The target was a hemerythrin-like domain-containing protein: MMWKEKYKIGVPLVDQQHEELFKRVSEFIQTVQKKGIWTEKLDKVKETMAFMQEYVVVHFHDEEVYQEEVEYPERESHKQDHTQFKEAVGNYVNRFKEEGYSEELVQEFSGKLVAWLIMHVAAKDQKIGEYVDAQERGEL

The starting design was an 88-residue minibinder: MLTLFTVRLKFVTKGGKEYVVLSILARDLDTGEYYEFRFVFDKDEKKVVEFTRTIIPNPPLNPSSKNEDVSEDDLENMAKFILEEFFQ

Predicted complex (target, then binder):
């Protein structure tokens, strides 16, 4: 996965955080698609879960502060999406601890990360940038 | 409109060729039916080589699954995103 300029929303801090998220998910996917390296895959899963638990809390807070500053109309719905993702990551952490490594569980985690990245960064967060652009033009 | 329950990415090698399989369990909100949407991406040919939609009459549901409602266009966009990002 590669970060692209078209994914920027025009908020430097948020755009930098989104680029880091893309980088981390891309590194994770590259590692888990390799054959026959179980310890590397396990270490990368643990690393990625720890990164997600810590980093998304900071990122979501910064993004939510910005949404309040610009009075983004969908900010409450967006906060709910953030909460749901944090809970999902926590649930995967618990499932890995209780069940151990399994290829099926890694496939689910991989699917969740990619789907979230697409829906959060490439789709939903773009609407924040569109709102601010429209507000600056006096259309709102 | 679809409610998504499980998204899985599987990396498969068959006959020396590499594939990416995207599997999505979703419920159609208009009909109440559950479907598995399955896309198979050929990494060498850089295209979708299989798409299926299969009714799943009693799917195992994960309570921690995301319940976000998405359109069929959103699923197509996810498939296009995966094609663009994995098959440079």
């Amino acid at each position: 996965m590669m970060w692209k300029e078209k994914y920027k929303i025009g908020v430097p801090l948020v755009d930098q955080q989104h680029e880091e998220l893309f980088k981390r998910v891309s590194e994770f996917i590259q590692t888990v698609q390799k054959k026959g390296i179980w310890t590397e895959k396990l270490d990368k899963v643990k690393e990625t879960m720890a990164f997600m638990q810590e980093y998304v809390v900071v990122h979501f807070h910064d993004e939510e502060v910005y949404q309040e500053e610009v009075e983004y109309p969908e900010r409450e719905s967006h906060k709910q999406d953030h909460t749901q993702f944090k809970e999902a990551v926590g649930n995967y952490v618990n499932r890995f601890k209780e069940e151990g490594y399994s290829e099926e569980l890694v496939q689910e985690f991989s699917g969740k990360l990619v789907a979230w990245l697409i829906m959060h960064v490439a789709a939903k967060d773009q609407k924040i940038g569109e709102y601010v652009d429209a507000q600056e033009r006096g259309e709102l | 409109m679809l409610t998504l329950f499980t998204v899985r990415l599987k990396f498969v090698t068959k006959g020396g060729k590499e594939y990416v399989v995207l599997s999505i369990l979703a419920r159609d909100l208009d009909t109440g039916e559950y479907y598995e949407f399955r896309f198979v991406f050929d990494k060498d040919e850089k295209k979708v080589v299989e798409f299926t939609r299969t009714i799943i009459p009693n799917p195992p549901l994960n309570p921690s699954s995301k319940n976000e409602d998405v359109s069929e266009d959103d699923l197509e966009n996810m498939a296009k995103f995966i094609l663009e990002e994995f098959f440079q």

The site was mostly helical. The binder's first strand lay along target residues Gln107 to Ala115 and reached Ile29 and Gln33. Its first helix covered the target's hydrophobic Val114 and Ile118 and met the N-terminal segment around Lys4, Lys6 and Tyr7.

All structures and binding outcomes here were computed, with no experimental measurement behind them. Each design added substitutions to the template, meaning the best binder up to that point.

## Design 1: Leu9Ser/Lys66Glu

In the model, Leu9Ser/Lys66Glu appeared to leave the binder far worse at binding. Binder Leu9, on the first strand, had rested against target Ser110, Gly111 and Val114 and shared a backbone hydrogen bond with Gln107. The binder's loop residue Lys66 had only grazed target Gln84 and Lys112. The variant could not be placed reliably. Loss of leucine's hydrophobic bulk seemed the likelier cause, although the pair did not separate the two effects.

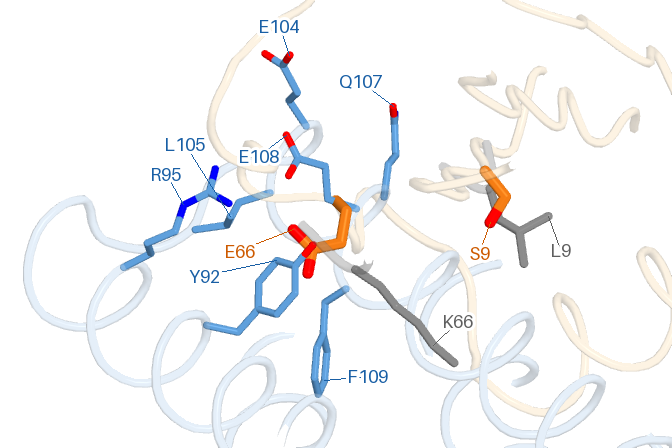
Leu9Ser/Lys66Glu laid onto the template's pose, with old side chains gray, new ones orange and target residues, including Arg95, Gln107 and Glu108, blue. In every panel, a dashed line is a polar contact in that particular model; the text counts only contacts that most of the models share.

## Design 2: Val7Ser/Asn62Asp

The predicted affinity of Val7Ser/Asn62Asp came out behind the template's. On the binder's strand, Val7 had covered target Gly111 and Ala115. Serine still touched Gly111 and hydrogen-bonded to the backbone of Gly111 and Lys112, but lost Ala115. Binder loop position 62 gave up a faint contact with target Arg95. The pose shifted, taking binder Thr6 and Arg8 off target Glu108, and the new hydrogen bonds apparently did not repay these losses.

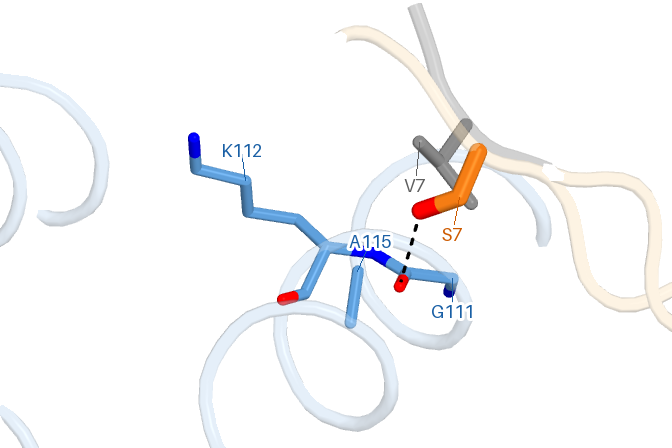
Val7Ser beside target Gly111, Lys112 and Ala115.

## Design 3: Val7Ile/Leu9Ser

With Val7Ile/Leu9Ser in place, the binder was expected to bind far worse. Isoleucine added one carbon over target Gly111 and Ala115, while serine removed most of the side chain that had met target Val114. No dependable pose emerged. Leu9Ser was the common factor with design 1, making it the suspect and leaving isoleucine's own effect unknown.

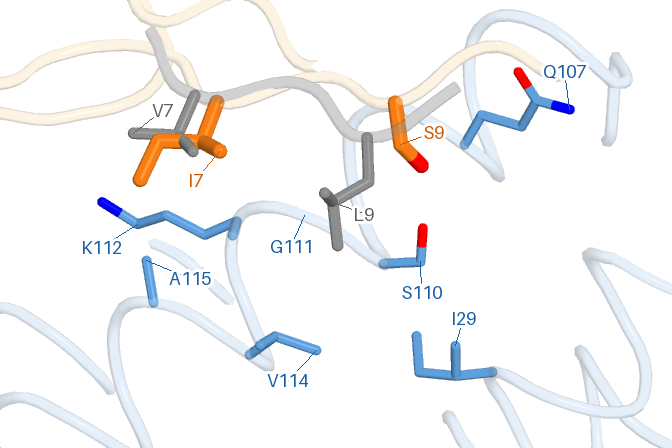
Val7Ile/Leu9Ser with target residues including Gly111, Val114 and Ala115.

## Design 4: Val7Asn

Under Val7Asn, computed affinity fell steeply, and the binder's placement became uncertain. Valine had offered a nonpolar surface to target Gly111 and Ala115. Asparagine's amide sits close to the backbone, so it may have been pressed against that patch, shielded from water without good hydrogen-bond partners.

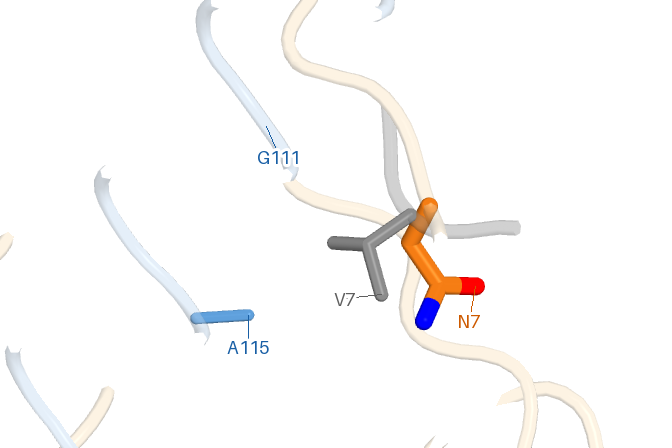
Val7Asn next to target Gly111 and Ala115.

## Design 5: Leu9Thr

Leu9Thr appeared to make the modelled binder much poorer at binding, with no well-defined pose. This single substitution showed that binder position 9 mattered in its own right. Threonine is shorter than leucine, branches earlier and carries a hydroxyl, so it probably could not fill the space against target Ser110, Gly111 and Val114.

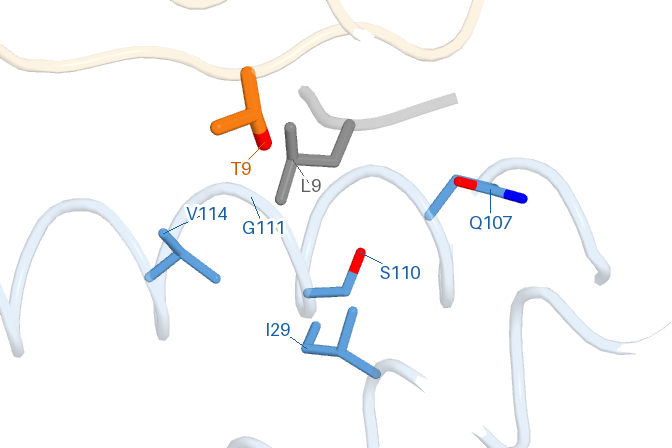
Leu9Thr among target Ile29, Gln107, Ser110, Gly111 and Val114.

## Design 6: Phe81Leu/Glu85Pro

Set against the template, Phe81Leu/Glu85Pro came out far behind in predicted affinity. On the binder's helix, Phe81 had contacted target Met1, Tyr7, Phe22, Ile118 and Ala122, whereas leucine only brushed part of that surface. Binder Glu85 had formed a salt bridge with target Lys4 and hydrogen bonds to Tyr7 and the backbone of Met1 and Met2. Proline merely leaned on target Met2 and Ile118 and, lacking a backbone NH, may have distorted the helix. The pose shifted, breaking the bond from binder Leu9 to target Gln107.

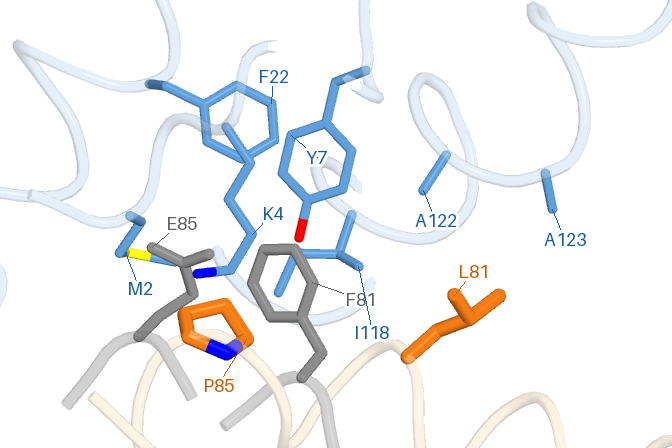
Phe81Leu/Glu85Pro with target residues including Lys4, Tyr7, Ile118 and Ala122.

## Design 7: Glu85Arg

With Glu85Arg in place, binding was predicted to be far weaker. Arginine lost glutamate's links to the target's N-terminal segment and only skimmed target Ser26 and Gln30. A positive charge was presumably unwelcome near target Lys4 and Lys6. In the shifted pose, binder Asp74 paired with target Lys6, but the strand lost contacts with target Gln107, Glu108 and Gly111.

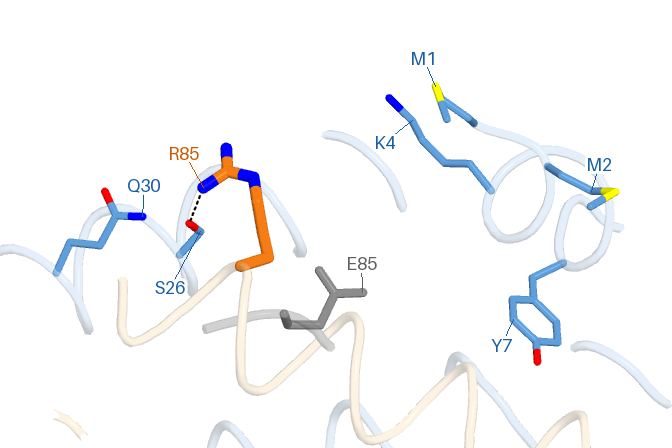
Glu85Arg with target residues including Lys4, Tyr7, Ser26 and Gln30.

## Design 8: Glu85Val

Under Glu85Val, predicted affinity went down sharply. Valine made no lasting contact with the target, and the binder again shifted at the expense of strand contacts. Since a neutral residue also fared badly, repulsion was unlikely to be the whole story with arginine. Glutamate's salt bridge and hydrogen bonds seemed to help position the binder.

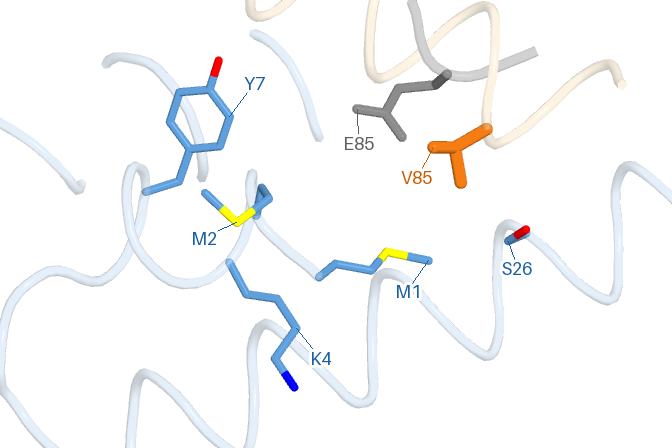
Glu85Val with target Met1, Met2, Lys4, Tyr7 and Ser26.

## Design 9: Phe11Leu/Ile82Tyr

In the model, Phe11Leu/Ile82Tyr left the binder worse at binding. Binder strand residue Phe11 had touched target Ile29 and Gln33, while leucine met Gln30 and Gln33 and added a backbone hydrogen bond to the latter. On the binder's helix, Tyr82 kept isoleucine's contact with target Val114, reached Phe22 and hydrogen-bonded to the backbone of Ser26. However, the pose moved, and binder Leu9 lost its bond to target Gln107. This design alone could not assign the loss to either substitution.

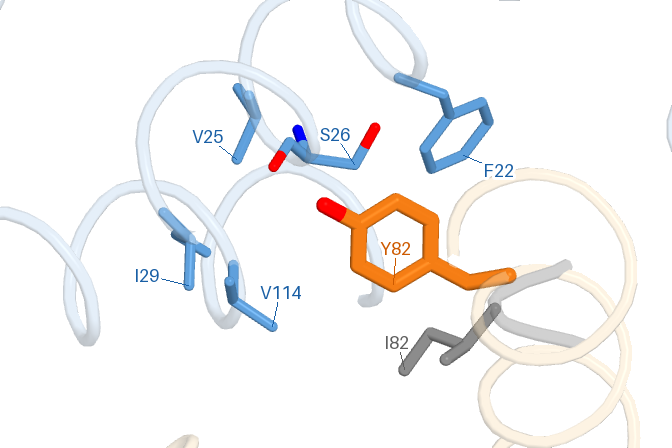
Ile82Tyr, with the old binder laid onto the new pose, near target Phe22, Ser26 and Val114.

## Design 10: Leu9Gln/Phe11Tyr

The computed affinity of Leu9Gln/Phe11Tyr trailed the template's by a wide margin, and no trustworthy pose was found. Both substitutions made the binder's strand more polar, putting an amide where leucine had met target Val114 and a hydroxyl on the ring near target Ile29. Earlier results cast suspicion on position 9 without clearing the tyrosine.

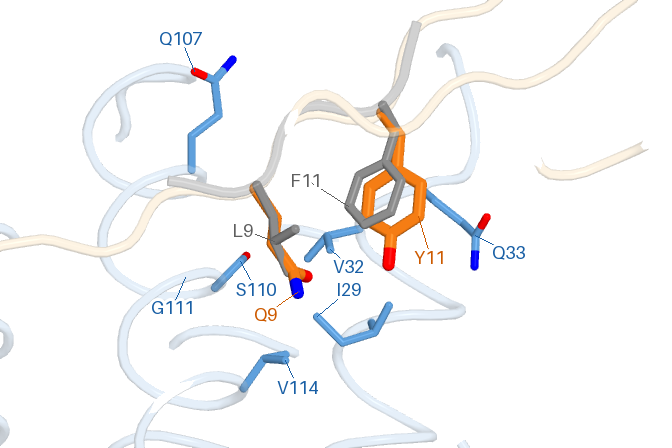
Leu9Gln/Phe11Tyr laid onto the template's pose, near target Ile29, Gln33 and Val114.

## Design 11: Glu85Gln/Phe86Tyr

Carrying Glu85Gln/Phe86Tyr, the binder was expected to bind much more weakly. Glutamine kept glutamate's shape but lacked the charge for a salt bridge to target Lys4. Tyrosine added a hydroxyl to a ring that had sat among the target's hydrophobic Met1, Ile29 and Val114. Either change to the helix could have hurt, and there was no reliable pose to consult.

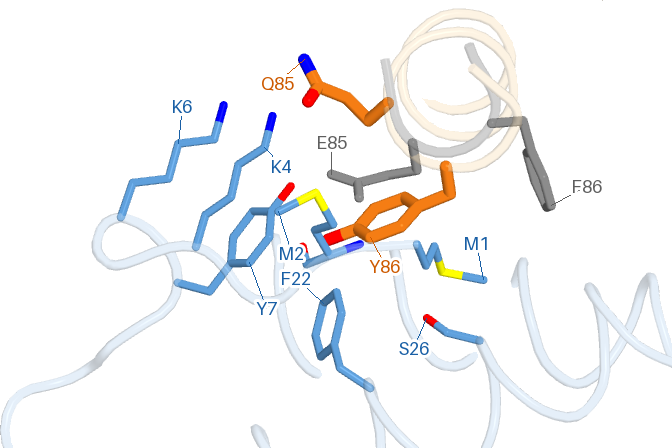
Glu85Gln/Phe86Tyr laid onto the template's pose, near target Met1, Lys4, Tyr7 and Phe22.

## Design 12: Leu9Glu

Under Leu9Glu, modelled affinity dropped heavily, and the binder found no settled position. In leucine's place against target Ser110, Gly111 and Val114, a carboxylate would probably have shed water with no positive partner to compensate. This agreed with the other polar replacements at binder position 9.

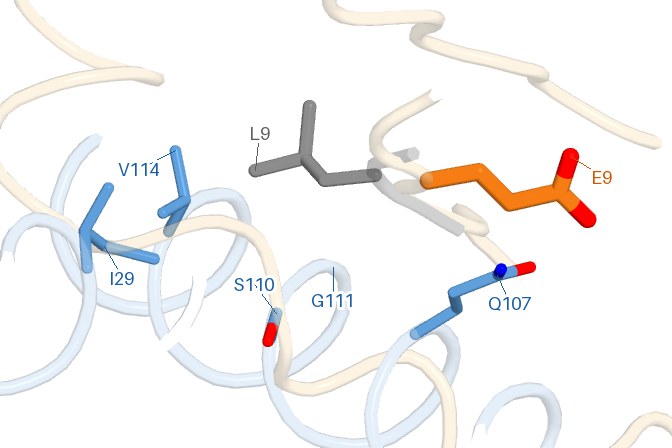
Leu9Glu laid onto the template's pose, beside target Ser110, Gly111 and Val114.

## Design 13: Glu85Leu/Gln88Trp

Glu85Leu/Gln88Trp appeared to leave the binder far worse at binding in the model, which placed it in a different pose. Binder Leu85 lay against target Phe22, abandoning the polar links to Lys4 and Tyr7. At the binder's C-terminus, tryptophan traded glutamine's glancing contact with target Met2 for an equally marginal one with Gln30. Extra hydrophobic surface did not seem to replace the glutamate's specific interactions.

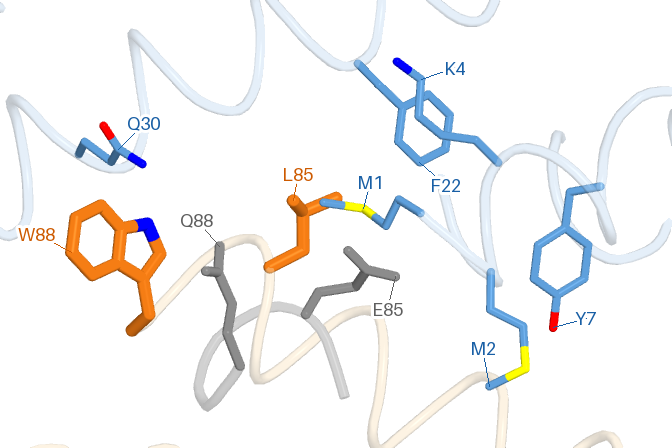
Glu85Leu/Gln88Trp with target residues including Lys4, Tyr7, Phe22 and Gln30.

## Design 14: Val7Arg

Val7Arg came out far behind the template in predicted affinity and gave no convincing pose. It replaced a compact side chain over target Gly111 and Ala115 with a long, positive one. Repulsion from the neighbouring target Lys112 was a plausible cause, perhaps together with crowding by the guanidinium group.

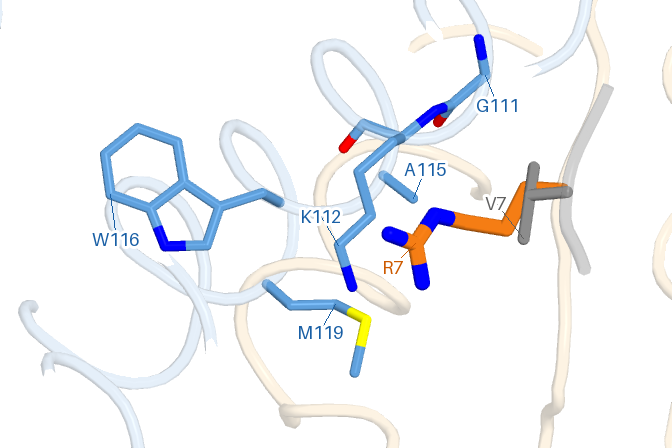
Val7Arg laid onto the template's pose, near target Gly111, Lys112 and Ala115.

## Design 15: Phe11Leu

With Phe11Leu alone, the binder was predicted to bind better, and this design became the template. Leucine kept the contacts with target Ile29 and Gln33 and added Lys34. Binder Leu9 and Leu11 both gained backbone hydrogen bonds to target Gln33, and binder Ile82 picked up target Ala115 and Met119. In exchange, binder Val7 left target Ala115, binder Leu9 left target Gly111, and binder Lys43 lost its hydrogen bond to target Gln33.

The smaller hydrophobic side chain may have let the strand settle more comfortably. The result also pointed to Ile82Tyr as the liability in design 9.

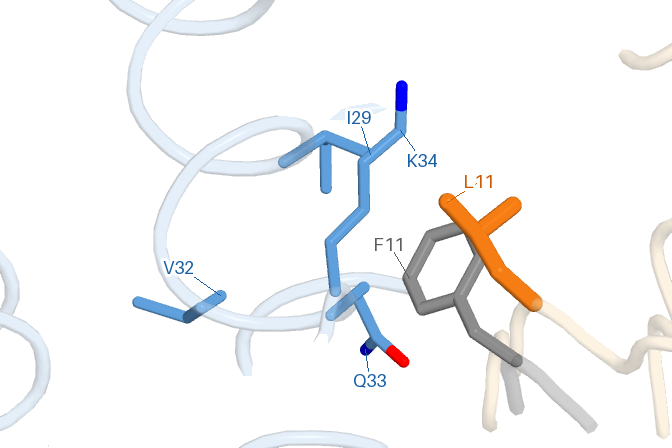
Phe11Leu beside target Ile29, Val32, Gln33 and Lys34.

## Design 16: Asn62Tyr

Under Asn62Tyr, computed affinity fell far below that of the new template, and the pose became unreliable. Binder Asn62 sat in a loop with no consistent target contact, so the contacts did not explain this result.

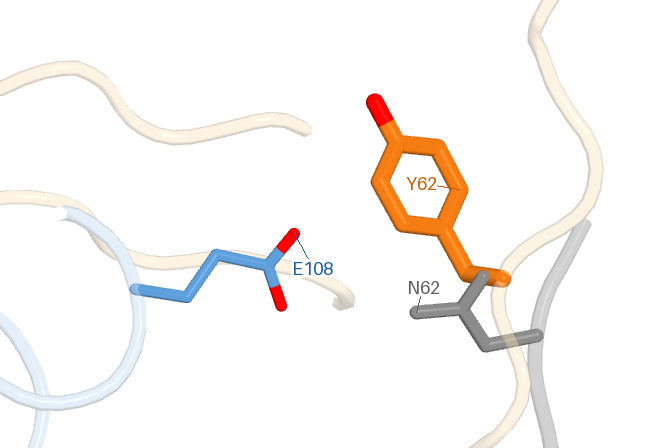
Asn62Tyr laid onto the template's pose, with target Glu108.

## Design 17: Val7Asp

In the model, Val7Asp left the binder much worse at binding, without a credible pose. In the template, binder Val7 still rested on target Gly111. Aspartate, like asparagine, probably held its polar end too close to that surface, and the nearby positive charge of target Lys112 did not appear to rescue it.

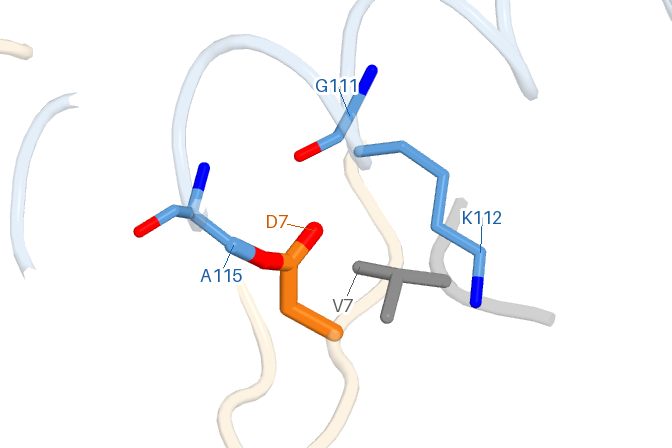
Val7Asp beside target Gly111, Lys112 and Ala115.

## Design 18: Ile82Leu/Glu85Arg

The predicted affinity of Ile82Leu/Glu85Arg came out far behind the template's. Binder Ile82 had nestled among target Val114, Ala115, Ile118 and Met119, while binder Glu85, in this template, paired with target Lys6 and hydrogen-bonded to Tyr7. The variant docked differently, with its Leu82 on target Phe22, Leu117 and Ile118 and its Arg85 forming a salt bridge to target Glu19. Glu85Arg had already been damaging alone, so little could be concluded about the leucine.

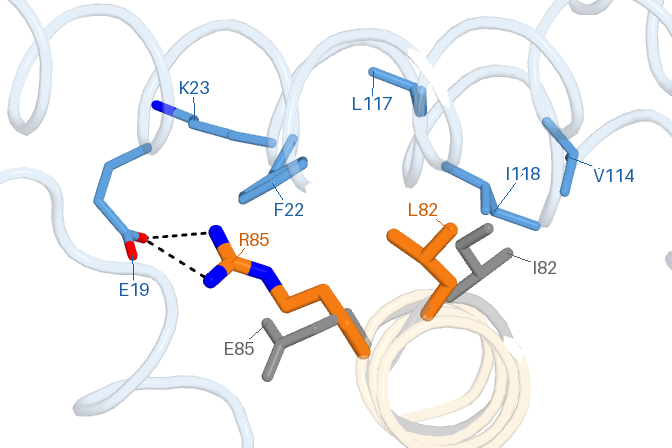
Ile82Leu/Glu85Arg, with the old binder laid onto the new pose, near target Glu19, Phe22, Leu117 and Ile118.

## Design 19: Val7Glu/Val20Ile

With Val7Glu/Val20Ile in place, the binder was expected to bind better, and both substitutions were kept. Binder Glu7 preserved valine's contact with target Gly111 and added a salt bridge to Lys112. On the binder's second strand, position 20 went from no stable contact to a light touch on target Gln33. Binder Leu9 and Leu11 lost their backbone hydrogen bonds to that glutamine.

Glutamate is one methylene longer than aspartate, which may have let it cover target Gly111 while carrying its charge out to the lysine. That was the more visible explanation, but neither substitution was tested alone.

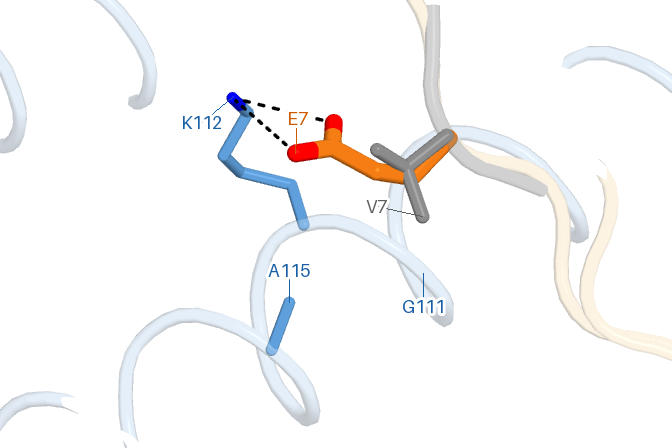
Val7Glu beside target Gly111, Lys112 and Ala115.

## The resulting binder

The best design overall was Val7Glu/Phe11Leu/Val20Ile, which had a confidently modelled interface and was predicted to bind far better than the starting design.

Its sequence was: MLTLFTERLKLVTKGGKEYIVLSILARDLDTGEYYEFRFVFDKDEKKVVEFTRTIIPNPPLNPSSKNEDVSEDDLENMAKFILEEFFQ

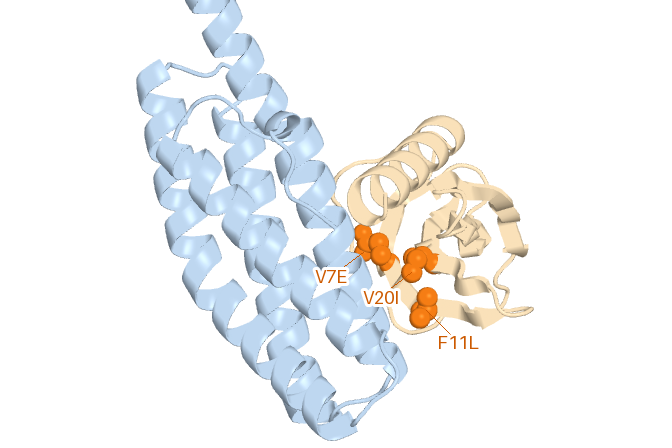
The whole final complex, with the target pale blue, the binder pale orange and the side chains that differ from the start as orange spheres.

## What the target wanted

Along the binder's strand, the predictions favored leucine at position 9, set against target Ser110 and Val114 with its backbone bonded to Gln107. They preferred leucine to phenylalanine at binder position 11, beside target Gln33. Binder position 7 seemed to need a side chain that could lay carbon against target Gly111. Valine served, and the best design, which also carried Ile20, used a glutamate that reached target Lys112.

On the binder's helix, the predictions favored glutamate at position 85, facing the target's N-terminal lysines and Tyr7. Every design that replaced it fared far worse. Around it, binder Met78, Phe81, Ile82 and Phe86 covered a hydrophobic surface including target Ile29, Val114, Ile118 and Met119, although none of these positions was varied alone.

The predictions argued against polar residues at binder position 9, short polar or positive residues at 7, tyrosine at 62 and probably tyrosine at 82. New hydrogen bonds or salt bridges were not enough when the binder shifted and its strand lost contacts around target Gln107 and Glu108.